# Interface changes in a nanobody modelled against a *Fimbriimonas ginsengisoli* transcriptional regulator

The target is the transcriptional regulator, effector binding domain protein, from *Fimbriimonas ginsengisoli*.

Target sequence: MDLIERSTVRLGTIRRVGPYGSEISHLFERLGQIAGPAGLFAAPGVETMALYHDDPRTTATNELRSDAAVTVPAGVPMPDGLTEFTLPGGRYARYVHIGPYDGLGDAWKRFTSDWMPKSGHIARTNVPVVENYMNMPGSVPDDQLRTELYIPIE

Starting nanobody (VHH), numbered sequentially along the chain: QVQLVESGGGSVQPGESLRLSCQASGRIFAVMTMAWYRQAPGKQRELVARITISGITKYGDSAWGRFTISRDNTRNTVYLQMTSLNVEDTAVYYCNGIPVFYKKSDPSREYWGRGTQVTVSS

A model of the two together, with the target as the first chain:
Amino acid sequence: MDLIERSTVRLGTIRRVGPYGSEISHLFERLGQIAGPAGLFAAPGVETMALYHDDPRTTATNELRSDAAVTVPAGVPMPDGLTEFTLPGGRYARYVHIGPYDGLGDAWKRFTSDWMPKSGHIARTNVPVVENYMNMPGSVPDDQLRTELYIPIE
Amino acid sequence: QVQLVESGGGSVQPGESLRLSCQASGRIFAVMTMAWYRQAPGKQRELVARITISGITKYGDSAWGRFTISRDNTRNTVYLQMTSLNVEDTAVYYCNGIPVFYKKSDPSREYWGRGTQVTVSS
Repeated sequence: MDLIERSTVRLGTIRRVGPYGSEISHLFERLGQIAGPAGLFAAPGVETMALYHDDPRTTATNELRSDAAVTVPAGVPMPDGLTEFTLPGGRYARYVHIGPYDGLGDAWKRFTSDWMPKSGHIARTNVPVVENYMNMPGSVPDDQLRTELYIPIE
Repeated sequence: QVQLVESGGGSVQPGESLRLSCQASGRIFAVMTMAWYRQAPGKQRELVARITISGITKYGDSAWGRFTISRDNTRNTVYLQMTSLNVEDTAVYYCNGIPVFYKKSDPSREYWGRGTQVTVSS
């Protein structure tokens, strides 16, 4: 784990309300049906991420908000069906997960329950945590997948 | 949930060209890494070409310089343009797709088409 500074990024999003992890693959399917034909995945510097807006320890399971998201370059109109969201720039704690997506749940648990409480950093409210997919299945073996987890900090 | 259907195979003479197509049913094509594999009789299945959702390509040794993979996300279709075909290219060609947002609870990890025969005969 380390600290990073992120620039503000403009995102196109599709949201689901309900238990985290459930149906996220379906949410990215819907995103892809819009973003793919719109050319967003081919844009230089593209980032593809999941956003998790709510703390499941304090928010009811049926109220949890999660987004599938892709960057939309400045000056590009937001495609119909995507909601614009500005992911704030600033300081983030980063956990780098190398391996299959099946390990992401444990990675988040270590990051949030073990590392963050001992780190001395304060998580920002009203900014989502981020699951940023740095490479994709099919392009590398699953044991080389890189997923970066971000917690916004003060 | 996803079917991959290949077309465009057939018989040709050495030196000729063919274009293979693979159309995906369902809604996840744009979030799949797509590939073409082939298998000749008595040989192992081998990668011919692969293309990511962002258009990054990789070619197997046998295909490099002669074949081109491309994708059209508006038609949910991946193509393999084959040129300068020779008898060693005779094989069944298979379309392959891997969803990029796969999870452990999702049984769909990899999709294969039924294949299309390409025969190059002198």

All structures and binding effects described here are computed predictions, not measurements.

## 1. I53Y and F101M

When I53Y and F101M are applied, contact with the target is predicted to weaken. In the starting binder, CDR2 residue Ile53 rests on target Phe41, and CDR3 residue Phe101 sits among target Phe28, Thr48, Tyr133 and Met136. Methionine may suit this aromatic patch less well than a ring does, but the mutant cannot be placed reliably, and the changes are not separated.

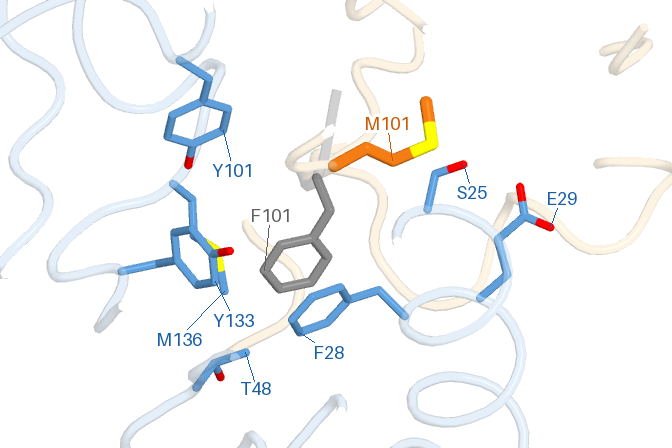
F101M is shown near target Phe28, Thr48, Tyr133 and Met136, with the old side chain gray, the new one orange and target residues blue. Throughout, dashed lines are the polar contacts of just the one model drawn; the description keeps to bonds found in a majority of the models.

## 2. I28F

It seems that I28F, when placed in the running best, is unfavorable to predicted binding. Binder Ile28, in CDR1, lies against target Glu29. A rigid ring may be too bulky beside this helix, although the mutant's binding geometry is uncertain.

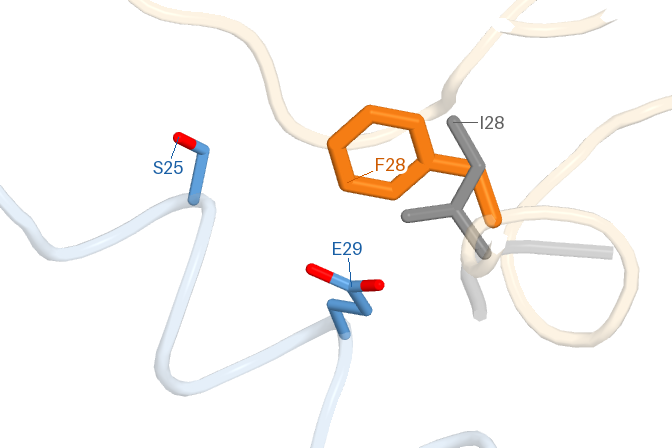
I28F is shown with target Ser25 and Glu29.

## 3. I53V

For this binder, I53V is predicted to hinder binding severely. Valine keeps the branching of Ile53 but is a carbon shorter, so it may not reach target Phe41. No dependable model of the complex is available to explain so large an effect.

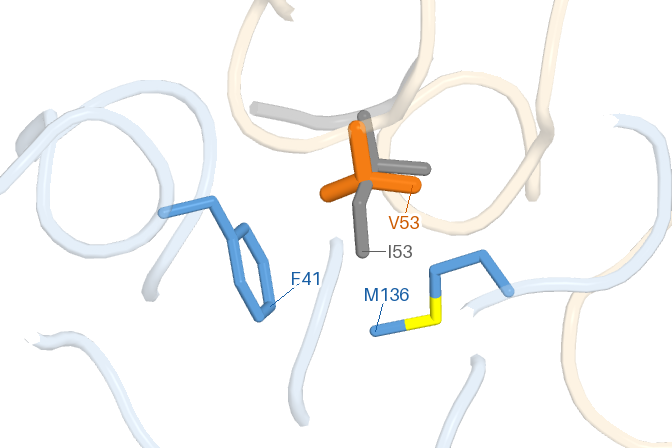
I53V is shown with target Phe41 and Met136.

## 4. F101Y

The modelled interface after F101Y is plausibly less stable. The change adds only a hydroxyl to the binder ring that meets target Phe28, Thr48, Tyr133 and Met136. Burying a polar group in this largely hydrophobic patch may be costly, though the position of the new ring is unresolved.

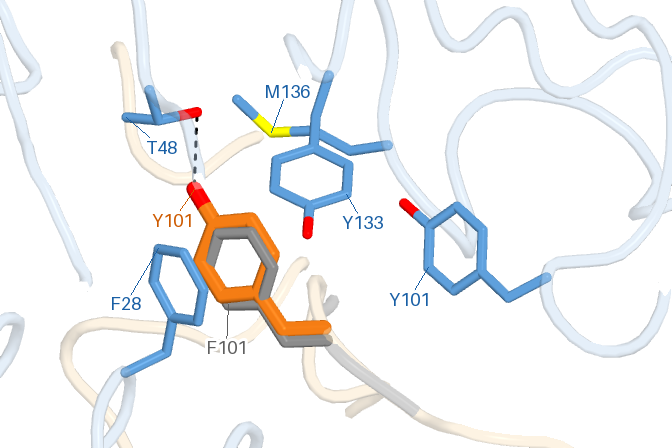
Binder change F101Y is shown with target Phe28, Thr48, Tyr133 and Met136.

## 5. R27Y and S54D

With R27Y and S54D applied, contact with the target is expected to weaken. Binder Arg27, in CDR1, leans on target Gln33 and makes a backbone hydrogen bond to it, while binder Ser54, in CDR2, grazes target Phe41 and Ala42. A carboxylate may be unwelcome beside those nonpolar residues. The mutant's contacts are uncertain, however, and either change could be responsible.

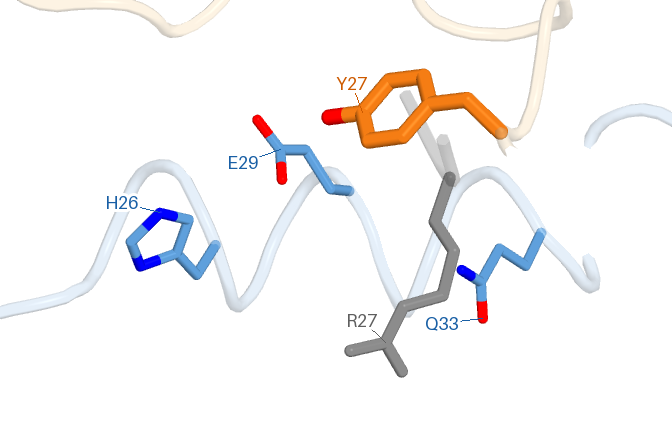
R27Y is shown with target His26, Glu29 and Gln33.

## 6. T52L and I53W

Placed in the running best, T52L and I53W seem unfavorable to predicted binding. In the binder's CDR2, Thr52 only brushes target Ser139, and Ile53 meets target Phe41. Enlarging both neighbors could crowd the loop, but the mutant adopts no clear binding mode in which to check this.

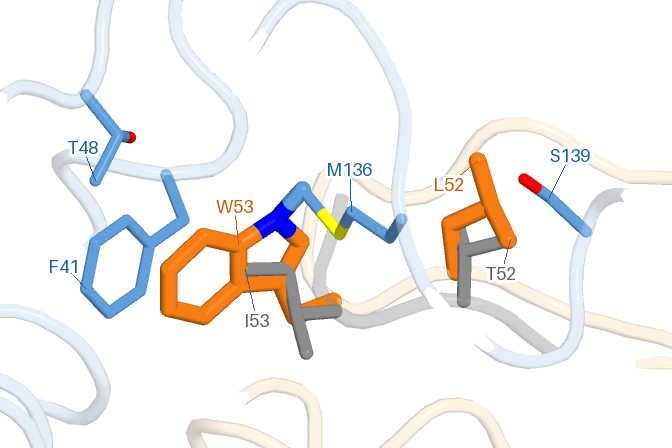
I53W and T52L are shown with target Phe41, Thr48, Met136 and Ser139.

## 7. A30G and T33S

For this binder, A30G with T33S greatly hinders computed binding. In CDR1, Ala30 fits against target Gly32, and Thr33 hydrogen-bonds to the backbone of target Pro137 while touching Gly138. Each change removes a methyl group, which may loosen the fit against these glycines. Where the mutant would sit is unclear.

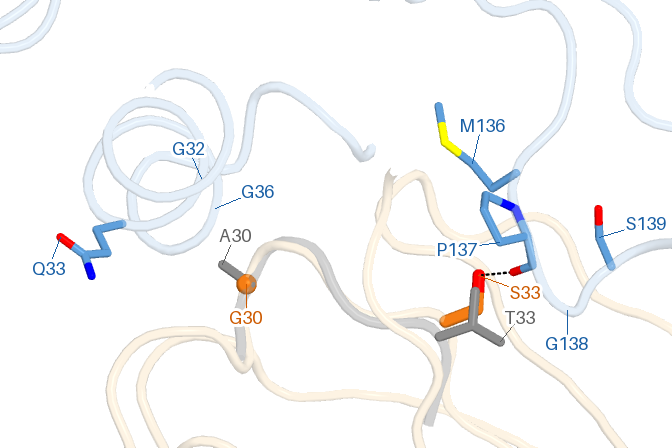
T33S and A30G are shown with target Gly32, Pro137 and Gly138.

## 8. V100A

After V100A, the modelled interface is plausibly more stable. Binder Val100, in CDR3, makes a backbone hydrogen bond to target Tyr101 and presses on Met136 and Pro137, whereas alanine only skims these residues. Meanwhile, binder Ile53 gains contact with target Met136. The local losses do not explain the improvement, though a smaller side chain may let neighboring loops settle. This mutant replaces the starting design as the running best.

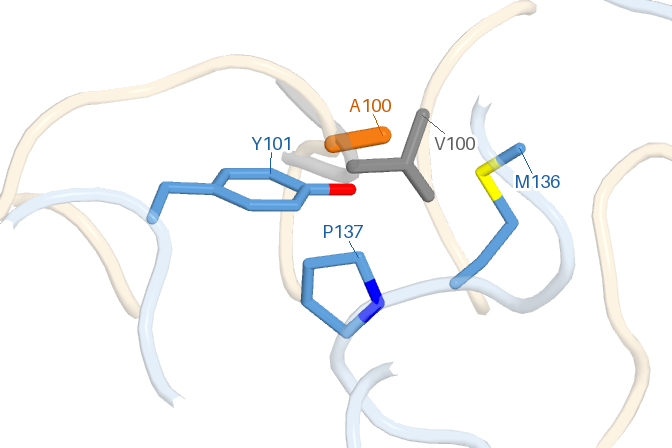
V100A is shown with target Tyr101, Met136 and Pro137.

## 9. A30L and F101P

When A30L and F101P are applied, predicted contact with the target weakens sharply. Leucine adds bulk where binder Ala30 approaches target Gly32. Proline constrains the CDR3 backbone and removes the ring that meets target Phe28 and Tyr133. Either could be disruptive, and the mutant has no trustworthy placement.

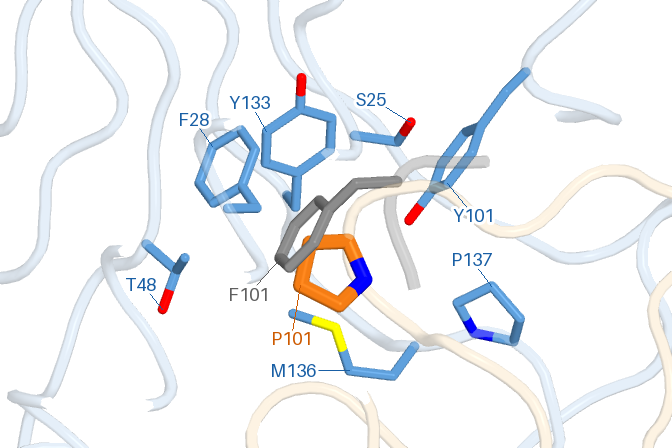
F101P, overlaid on the earlier design's pose, is shown with target Phe28, Thr48, Tyr133 and Met136.

## 10. G26D and I98G

It seems that G26D and I98G, placed in the running best, are highly unfavorable to computed binding. Binder Gly26, in CDR1, has no persistent target partner, whereas Ile98, in CDR3, covers target Pro137 and Gly138. Loss of that cover is a plausible cause, but the complex is poorly defined and the aspartate may also contribute.

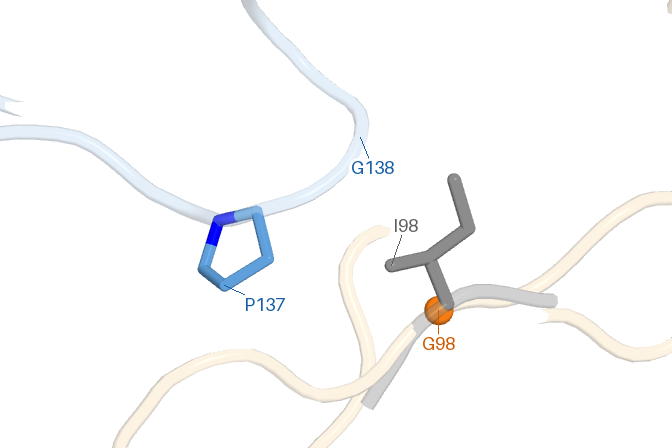
I98G is shown with target Pro137 and Gly138.

## 11. V31I and S54F

For this binder, V31I with S54F is predicted to help binding greatly. In CDR1, Ile31 keeps valine's contacts with target Glu29 and Phe41 and also reaches Phe28. In CDR2, Ser54 by this stage hydrogen-bonds to the backbone of target Phe41. The new phenylalanine trades that bond for packing against target Phe41, Val46, Thr48 and Met136, while binder Ile53 leaves Phe41.

Both changes appear to fill the hydrophobic patch more completely, and neither can be credited alone. Both are carried forward in the running best.

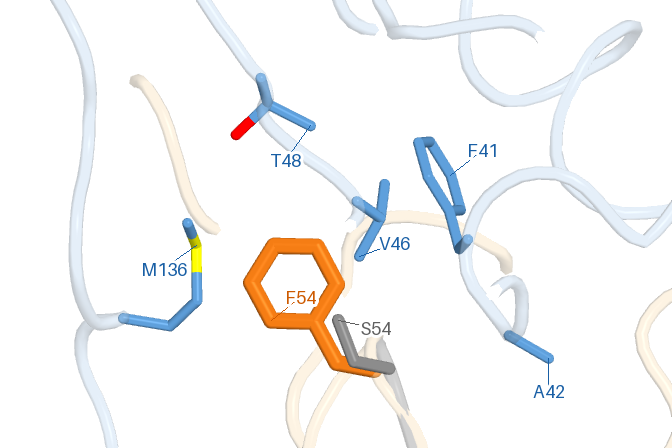
S54F is shown with target Phe41, Ala42, Val46, Thr48 and Met136.

## 12. A30L and I98V

The modelled interface after A30L and I98V is plausibly far less stable. Binder Leu30 extends beyond target Gly32 to Gln33 and Pro37, and binder Val98 still meets target Pro137 and Gly138. Target Phe41 loses binder Ile31 but regains Ile53, and binder Arg109 forms a salt bridge with target Asp142. These contacts do not readily explain the decline. Leucine may wedge CDR1 away from the helix, although its effect is not isolated.

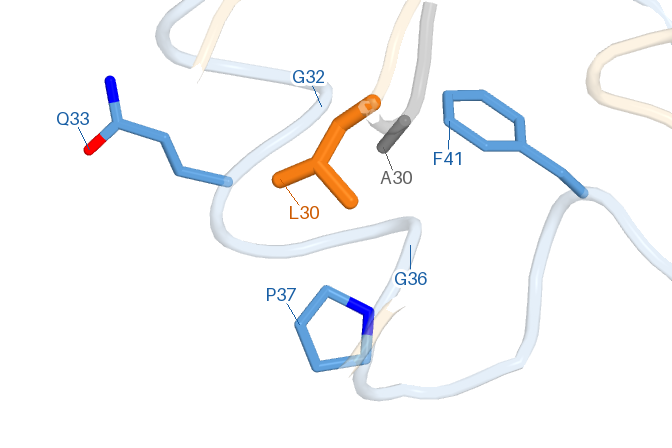
A30L is shown with target Gly32, Gln33, Gly36, Pro37 and Phe41.

## 13. P99H and Y102R

When P99H and Y102R are applied, contact with the target is expected to strengthen. In CDR3, Pro99 scarcely reaches target Pro137, whereas His99 lies against target Glu29 and hydrogen-bonds to it. Binder Tyr102 touches target Ser25 and hydrogen-bonds to Glu29, while its replacement, Arg102, forms a salt bridge with that glutamate.

Elsewhere, binder Ala100 gains a backbone hydrogen bond to target Tyr101, and target Met136 meets binder Thr52 and Ala100 in place of Phe101. Giving the carboxylate both a neutral donor and a positive partner may account for the gain. The pair joins the running best.

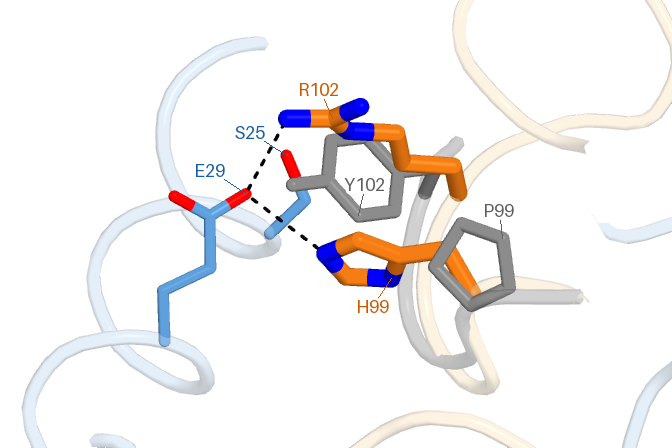
Y102R and P99H are shown with target Ser25 and Glu29.

## 14. H99F and F101Y

In the running best, H99F and F101Y seem strongly unfavorable to predicted binding. Binder Phe99 touches target Ser25 and Glu29 but cannot supply histidine's hydrogen bond. The binder's new Tyr101 stays against target Phe28 and Tyr133 and hydrogen-bonds to Thr48, while binder Ala100 loses its backbone bond. Since F101Y alone is unfavorable in mutant 4, both changes may contribute.

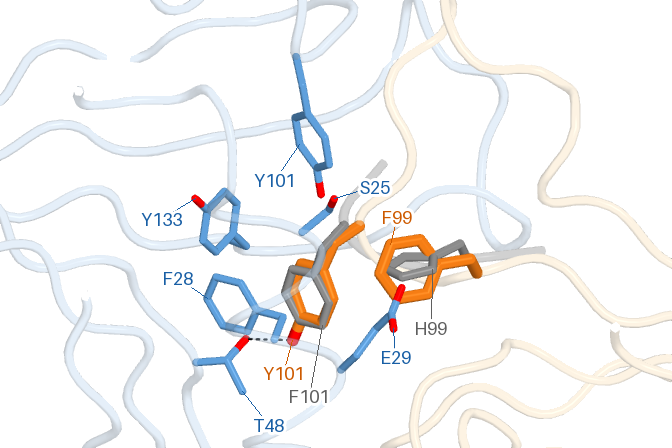
Binder changes F101Y and H99F are shown with target Phe28, Glu29, Thr48 and Tyr133.

## 15. H99N and S105R

For this binder, H99N with S105R severely hinders modelled binding. Binder Asn99 keeps the hydrogen bond to target Glu29 but not the packing of the histidine ring. Further along CDR3, Ser105 hydrogen-bonds to target Asp102 through both backbone and side chain, whereas Arg105 finds no lasting partner. Binder Ala100 also loses its hold on target Tyr101 and Met136, suggesting a wider loosening of the loop.

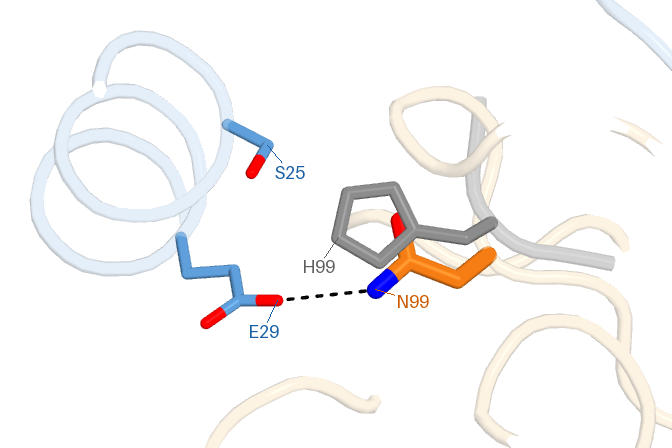
H99N is shown with target Ser25 and Glu29.

## 16. I28V and I53W

After I28V and I53W, the computed interface is plausibly less stable. Binder Val28 preserves the contact with target Glu29, and binder Trp53 spreads from target Met136 onto Phe41 and Thr48. However, binder Phe101 loses target Thr48, and binder Ala100 loses its backbone bond and its contact with target Met136. The indole may compete for surface that CDR3 already uses.

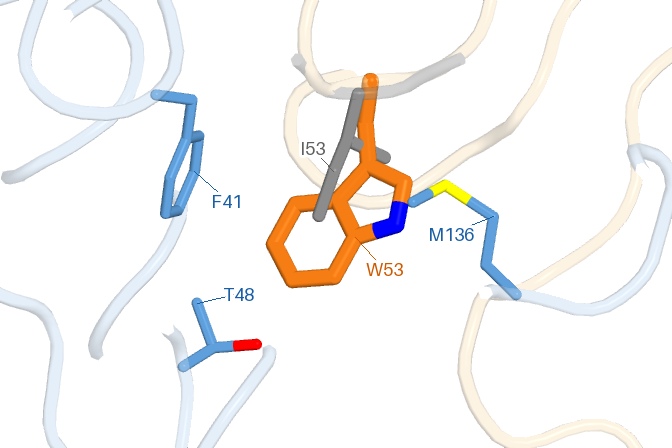
I53W is shown with target Phe41, Thr48 and Met136.

## 17. I31V and H99P

When I31V and H99P are applied, contact with the target is predicted to weaken greatly. Both restore starting residues. Binder Val31 no longer reaches target Phe28, and binder Pro99 gives up target Glu29 for a glancing contact with Pro137. Binder Arg102 also moves its salt bridge from target Glu29 to Asp142. The decline may reflect this combined retreat from the helix.

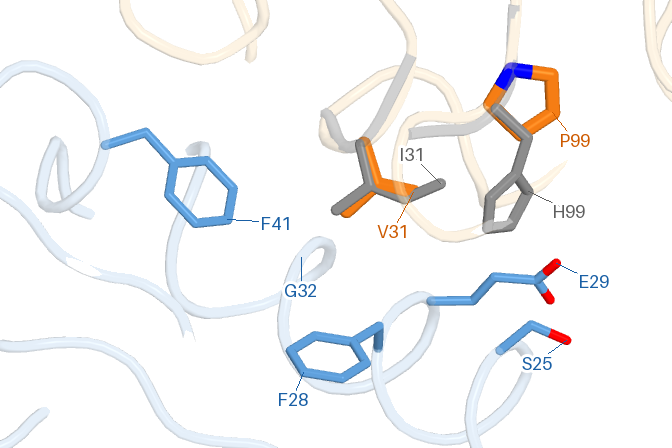
I31V and H99P are shown with target Phe28, Glu29 and Phe41.

## 18. H99R

It seems that H99R, when placed in the running best, is unfavorable to predicted binding. Binder Arg99 forms a salt bridge with target Glu29 in place of histidine's hydrogen bond and packing. Binder Ala100 loses its backbone bond, and binder Thr52 leaves target Met136. With Arg102 already supplying charge, a compact ring may serve the loop better than another long cation.

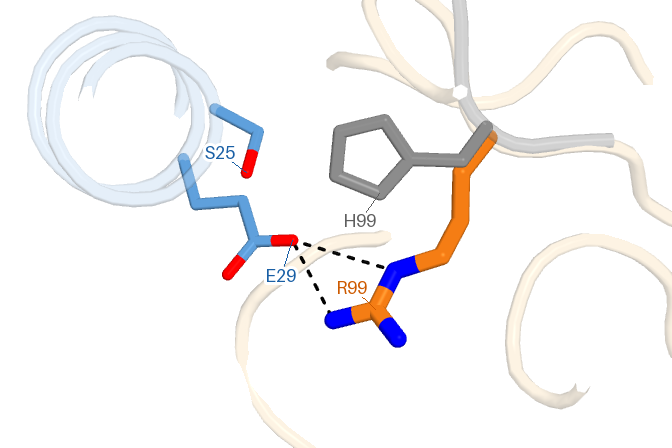
H99R is shown with target Ser25 and Glu29.

## Final design and target preferences

The overall best is mutant 13, which carries V31I, S54F, P99H, V100A and Y102R. Its interface is modelled with confidence, and its predicted binding is far better than that of the starting design.

Final sequence: QVQLVESGGGSVQPGESLRLSCQASGRIFAIMTMAWYRQAPGKQRELVARITIFGITKYGDSAWGRFTISRDNTRNTVYLQMTSLNVEDTAVYYCNGIHAFRKKSDPSREYWGRGTQVTVSS

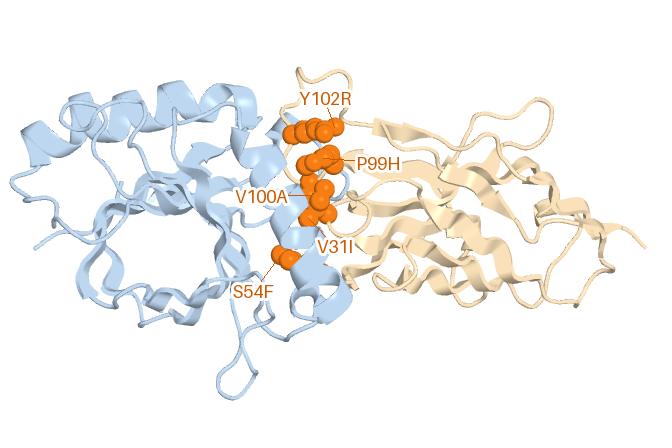
The final complex is shown with the target pale blue, the binder pale orange and the side chains that differ from the start as orange spheres.

The predictions favor hydrophobic coverage of the target patch formed by Phe28, Phe41, Val46, Thr48, Tyr133 and Met136. The binder provides it with phenylalanines at 54 and 101 and isoleucines at 31 and 53, alongside a small alanine at 100. Binder Ile98 and Thr33 hold the adjoining target loop at Pro137 and Gly138, and binder Ala30 fits close to target Gly32.

For the target's acidic residues, the predictions favor well-placed polar partners: binder His99 and Arg102 for Glu29, and binder Ser105 for Asp102.

Single changes argue against phenylalanine at binder position 28, valine at 53, arginine at 99 and tyrosine at 101. Paired changes suggest, less firmly, avoiding large aromatics at 53, glycine or leucine at 30, aspartate at 54, glycine at 98 and arginine at 105. Added bulk appears useful where it fills open hydrophobic surface without unseating CDR3.